How does an antibody grip a surface where greasy and charged side chains sit side by side? The target here, a bacterial nucleotidyltransferase domain-containing protein, presents a mostly helical site, edged by loops, that mixes leucines and alanines with arginines and acidic residues. A binder has to cover the nonpolar parts while leaving the charges with water or a suitable partner.

The target sequence is: MLEGKEARQHVVEALRQALPDLLAVYGFGSRVHGTATPDSDWDLAILVPGKVDPARLWDLAGDLADVLGSTVDLVDLRAASTVLQYQVITTGERWWRRDSRADLYETAILSEKTALDEARAGLIGDILREGRVYGR

The starting antibody Fv is: VH: EVQLVESGGGLVQPGGSLRLSCAASGFTFSDYSMNWVRQAPGKGLEWVSYINNAGILTYYADSVKGRFTISRDNAKNSLYLQMNSLRAEDTAVYYCARGEGFPIGFFSMDHWGQGTLVTVSS VL: DIQLTQSPSSLSASVGDRVTITCQASQDISGPINWYQQKPGKAPKLLIYDISILQTGVPSRFSGSGSGTDFTFTISSLQPEDIATYYCQQVDLSFRRTFGGGTKVEIK

Computed backbone of the complex, before any changes:
């Protein structure tokens, strides 16, 4: 059973081997915030140029769990919601990147979240001015 | 089958306005970012504008910023380009082009309409 | 502003020839390079995205490679249906898209 830096290194190496076009690997959740127990899930995200087949993603998560000794939740970052994407890149850790394409995708995620927040702020302002619920 | 059909092109004088439309079918329009790309007669491709799937994030080429406005109506499966203060150099075939089906586009344009011609001439 | 310079601007080759087109960026780019085919009188078609990945349904004779400022597009064995103009395209950190000037490919 691997822990800490050794576990991170194994995760990165395994994912790079399995996904030749991999652009980045992220850890998030309790394993990167210092609140994990030995039984805590591993929350991991990957960035690839395309989408990863969900069945393949599930198989990779299983392979990683066998080595790490705990359940792995492996997220295809580009297929995730804007909120989850933002959470991963702002509160998680980037364990590896191939090149600056990872930075472009992260910048795009931040831009999407900023636009979403601005739209929601306008909606809340409309509710306060008019006393009605917006967005139906 | 994915289809994108542009309309609204025509002849307009410099300083005039036109509104282009793109009708989308054969896919879930609200899942995809969209682009406008233009091509002047006998010239290469020039990207014009981008809009995300939700219609809340937009980008423009410097040559059109402040004059053109991209928008979409997901209930009508339609993309629009409002073009104001038109100039002779805006003369081109305008293509509607679909981005990727993620909240973040893949930065490529995987399906294109056949285009609509805009001519800006005295 | 990032500029993409394609070379050559045009070429003629025989059926079966290997064709190579280059795309040079004015500075290191952080985003993907995509390649499009435009046949005469038709809309562009995406062939390759993110430097080297073939779009679904694109024949394996098409390929892409490169890094930094220098990118290449290759047709391993030119076919009559490959007569077209080919464009490279990039996205910069301001999310502007830029196309190369195009390369017209003809059969001898």

Residues are numbered sequentially along each chain, without an antibody numbering scheme. Nothing here is measured: the structures are predicted, and each mutation's effect is inferred from how a computer model rates the interface. Every mutant is built on and compared with the parent sequence, meaning the best design so far.

With light-chain I53V, predicted affinity falls. The isoleucine, in CDR-L2, rests against P49 in a target loop, whereas valine, one carbon smaller, only grazes it. Proline's ring offers a small nonpolar surface, and the shorter side chain probably lacks the reach to cover it.

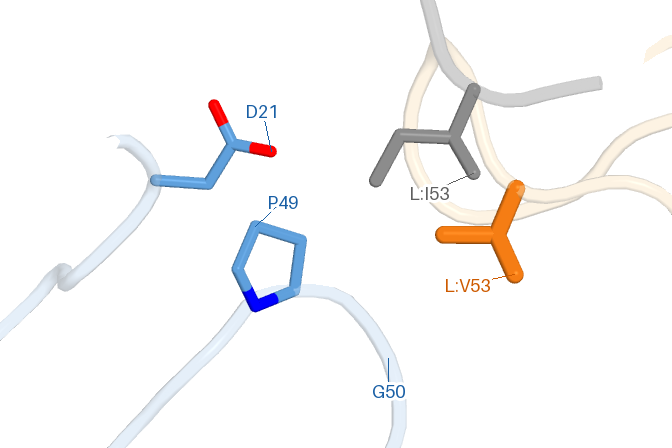
Light-chain I53V near target D21, P49 and G50, with the old side chain in gray, the new one in orange and target residues in blue. Only one of the repeated predictions is pictured each time, with dashes for its possible hydrogen bonds; only those that persist from model to model count as bonds in the text.

Heavy-chain L57Y makes predicted binding much weaker. This CDR-H2 leucine lies along a target helix, against S111, E112 and A115. With tyrosine, the complex can no longer be modelled with confidence, so there are no reliable new contacts to read. A long, rigid ring may simply not fit where the leucine does.

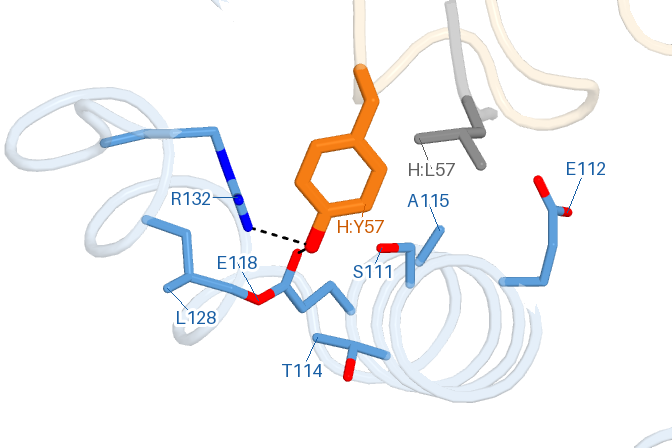
Heavy-chain L57Y with nearby target residues, including S111, E112 and A115.

Light-chain I51E leaves predicted affinity about the same. The CDR-L2 isoleucine hardly reaches target R101, while glutamate forms a salt bridge with it. Elsewhere, heavy-chain F102 picks up target T82 and light-chain D50 hydrogen bonds to the backbone of target G50, but heavy-chain I104 loses target I109. R101 already pairs with light-chain D50, so another acid may have little to add. The parent sequence stays as it is.

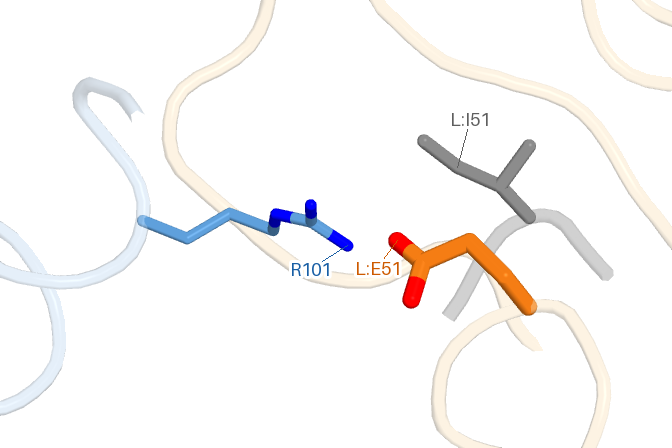
Light-chain I51E beside target R101.

The modelled interface deteriorates sharply with light-chain G31L. The CDR-L1 glycine just brushes target R101 and L104, and the leucine mutant has no trustworthy docked arrangement. Glycine takes up minimal space and allows backbone angles that other residues resist. Either property could matter here.

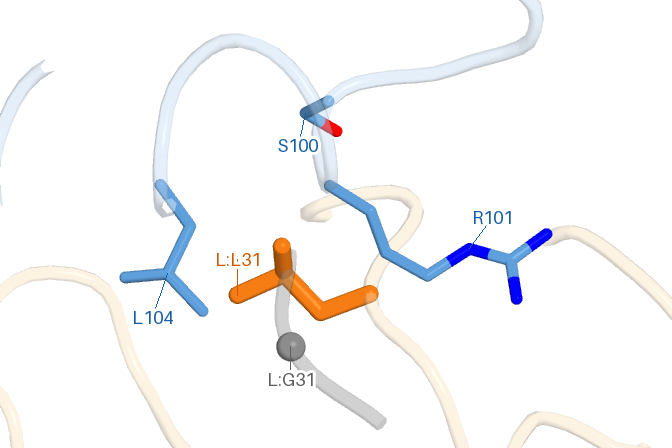
Light-chain G31L near target S100, R101 and L104.

Heavy-chain N52H is expected to bind about as well as the parent sequence. The CDR-H2 asparagine sits against target E112 and hydrogen bonds to it, and histidine does the same. Both can donate a hydrogen bond to a carboxylate, which plausibly makes them interchangeable. Asparagine stays.

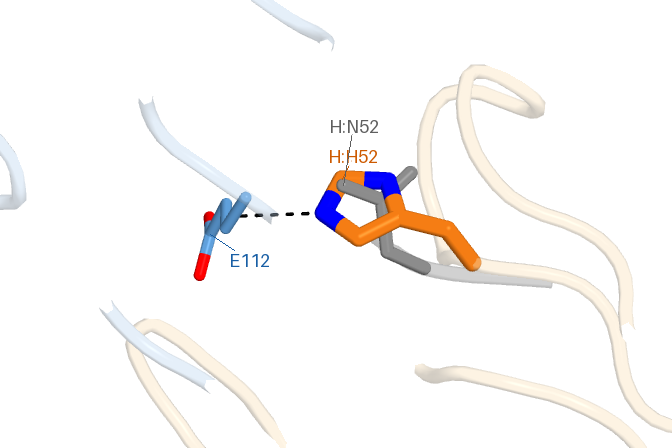
Heavy-chain N52H beside target E112.

For heavy-chain N52D, predicted binding is weaker. Aspartate has nearly the shape of asparagine and still touches target E112, but the hydrogen bond is gone and negative charges now face each other. A new hydrogen bond from light-chain D50 to target Y105 does not make up the difference. Taken with the histidine result, this suggests that the position needs a donor.

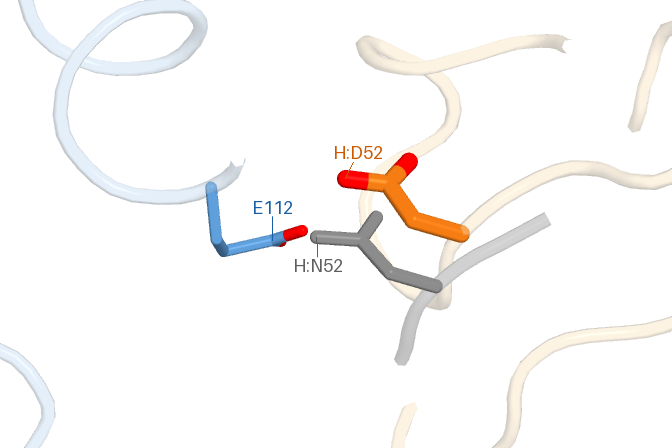
Heavy-chain N52D beside target E112.

Heavy-chain F102D brings no real change in predicted affinity. The CDR-H3 phenylalanine makes only glancing contact with target R78, whereas aspartate lies against it and forms a salt bridge. An ion pair requires both partners to shed some water, and that cost may cancel the attraction. The mutation is not kept.

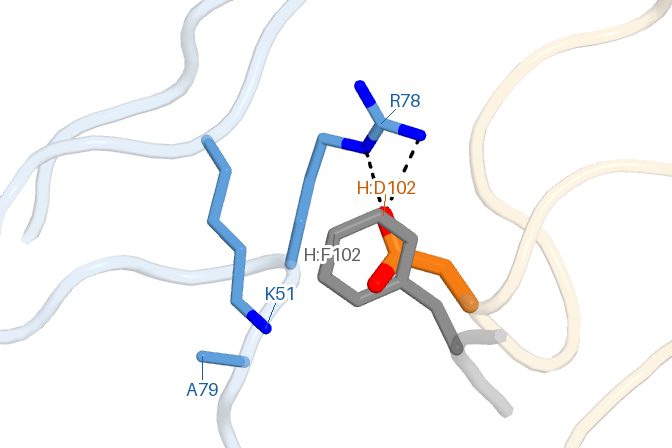
Heavy-chain F102D near target K51, R78 and A79.

Light-chain F95W is expected to be a far weaker binder. The CDR-L3 phenylalanine covers L104, T107 and A108, neighbors on one face of a target helix. With tryptophan, the prediction fails to settle on a convincing complex. The likeliest reading is that the fused rings are too broad for this space.

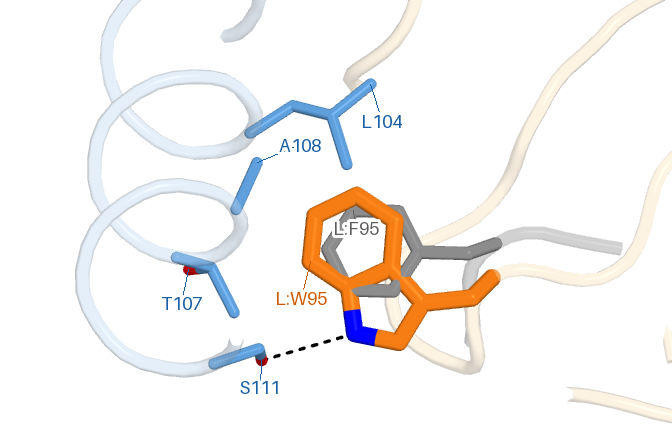
Light-chain F95W with target L104, T107, A108 and S111.

With heavy-chain I104T, predicted affinity rises. The CDR-H3 isoleucine lies against target A108 and I109, while threonine gives up that packing and only skims R78 and Q85. These contacts alone do not explain the gain. Threonine keeps isoleucine's branching but is smaller and carries a hydroxyl, which may suit the polar neighbors or let the loop settle differently. This mutant becomes the parent sequence.

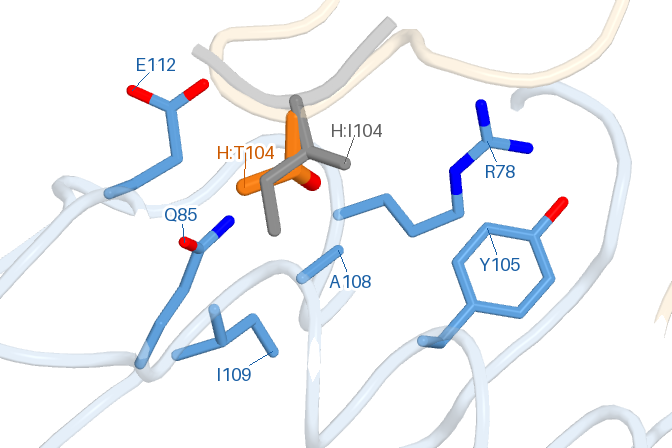
Heavy-chain I104T among target residues including R78, Q85, A108 and I109.

Light-chain L93F strengthens predicted binding. The CDR-L3 leucine touches only L104 on the target, whereas phenylalanine spreads across D103, L104 and T107. The flat ring probably buries more of the helix, extending the patch already covered by light-chain F95. The mutation joins heavy-chain I104T in the parent sequence.

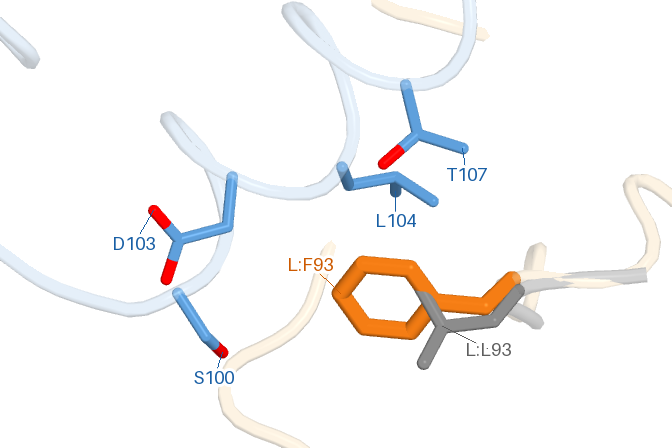
Light-chain L93F with target S100, D103, L104 and T107.

Predicted affinity falls with heavy-chain N53S. Neither asparagine nor serine at this CDR-H2 position makes consistent contact with the target, although heavy-chain F106 loses its packing against target Y105 in the mutant. Any effect appears indirect, perhaps through the way neighboring loops support one another. Asparagine is retained.

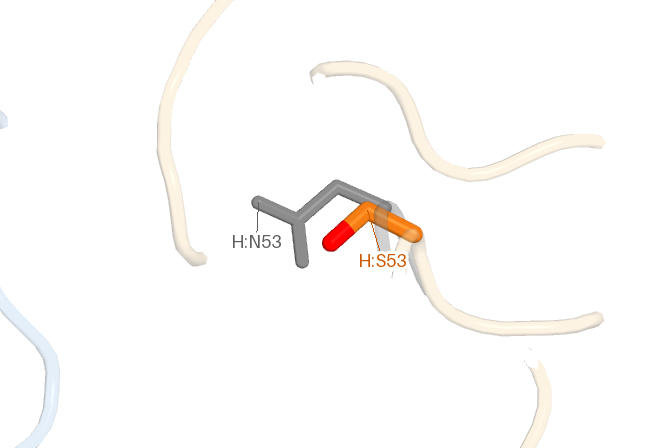
Heavy-chain N53S, with no target residue close enough to be drawn.

Light-chain F95Y leaves the modelled interface about as good as before. Tyrosine preserves phenylalanine's packing on target L104, T107 and A108, and adds hydrogen bonds to the backbone of L104 and A108. Those bonds may only repay the cost of taking a hydroxyl out of water. Set beside the tryptophan result, this suggests room for a six-membered ring with a small substituent, but not for a wider ring system. Phenylalanine stays.

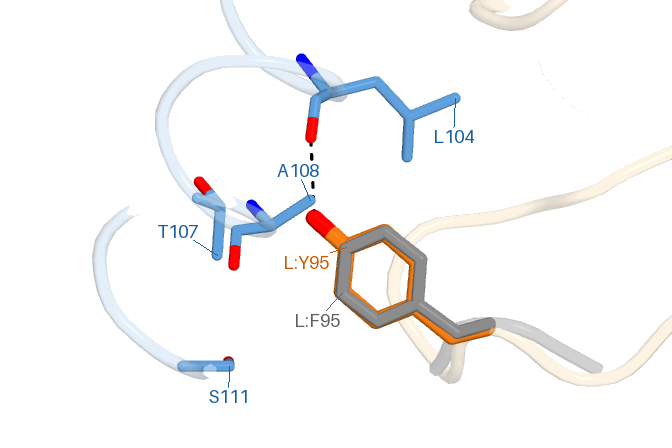
Light-chain F95Y with target L104, T107, A108 and S111.

Heavy-chain P103D + light-chain I53L is expected to be a stronger binder. In CDR-H3, aspartate touches target K51, as proline does. In CDR-L2, leucine lies against target D21 and P49, as isoleucine does in the current parent sequence. Nearby, the backbone of heavy-chain G101 gains a hydrogen bond to target R78, while heavy-chain F102 loses contact with K51.

Removing proline may free CDR-H3 to adjust, and an acid is a sensible neighbor for lysine, though no salt bridge appears. Leucine, unlike valine, keeps isoleucine's size. Because the mutations arrive together, neither can be given the credit, and both pass into the parent sequence.

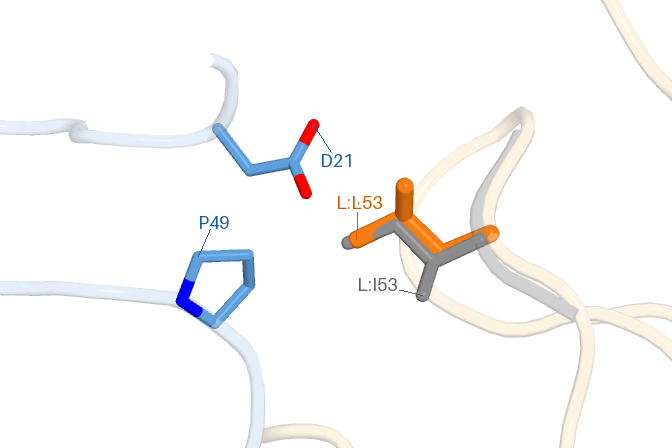
Light-chain I53L beside target D21 and P49.

Light-chain G31E weakens predicted binding. Where glycine barely meets target R101 and L104, glutamate presses against L104 and forms no salt bridge with the arginine. The backbone of light-chain I29 gains a hydrogen bond to target S100, but the mutant is not kept. Since both a nonpolar and a charged replacement fare worse, this position probably depends on glycine's small size or flexibility.

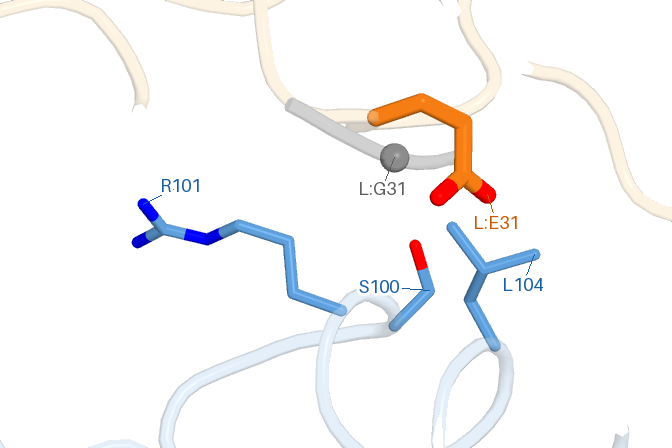
Light-chain G31E near target S100, R101 and L104.

The best design overall carries heavy-chain P103D + I104T and light-chain I53L + L93F. Its predicted binding is much stronger than that of the starting antibody, and its interface is modelled with confidence. In this complex, heavy-chain T104 hydrogen bonds to target R78 through both its side chain and its backbone, a possible clue to the earlier benefit of threonine.

The final sequence is: VH: EVQLVESGGGLVQPGGSLRLSCAASGFTFSDYSMNWVRQAPGKGLEWVSYINNAGILTYYADSVKGRFTISRDNAKNSLYLQMNSLRAEDTAVYYCARGEGFDTGFFSMDHWGQGTLVTVSS VL: DIQLTQSPSSLSASVGDRVTITCQASQDISGPINWYQQKPGKAPKLLIYDISLLQTGVPSRFSGSGSGTDFTFTISSLQPEDIATYYCQQVDFSFRRTFGGGTKVEIK

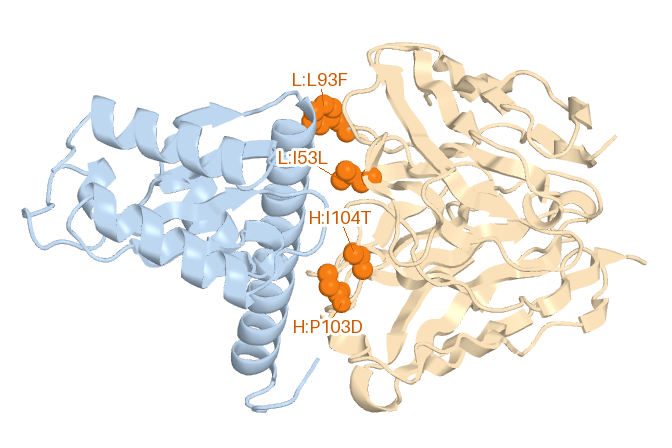
The whole final complex, with the target in pale blue, the binder in pale orange and side chains that differ from the start as orange spheres.

So what does this target want? The predictions favor aromatic cover over the helix bearing target L104, T107 and A108: phenylalanine at light-chain 93, and phenylalanine or tyrosine at light-chain 95. Heavy-chain F107 shares that surface and F106 reaches from target Y105 to P49, though neither is varied here. Aliphatic side chains serve on the flanks, with heavy-chain I56 and L57 around target A115, and leucine or isoleucine at light-chain 53 against target P49.

Around the target's charges, the predictions favor a hydrogen-bond donor at heavy-chain 52 for E112 and a small polar threonine at heavy-chain 104 near R78. That arginine also engages heavy-chain E100 and the G101 backbone, while target R101 is held by light-chain D50 and the S30 backbone. Heavy-chain D103 sits by target K51, with its benefit shown only alongside light-chain L53. Further salt bridges to either arginine bring no predicted gain.

The predictions argue against an acid facing target E112, valine at light-chain 53, tyrosine at heavy-chain 57 and tryptophan at light-chain 95. They also favor leaving light-chain G31 and heavy-chain N53 alone, even though these residues make little or no direct contact with the target.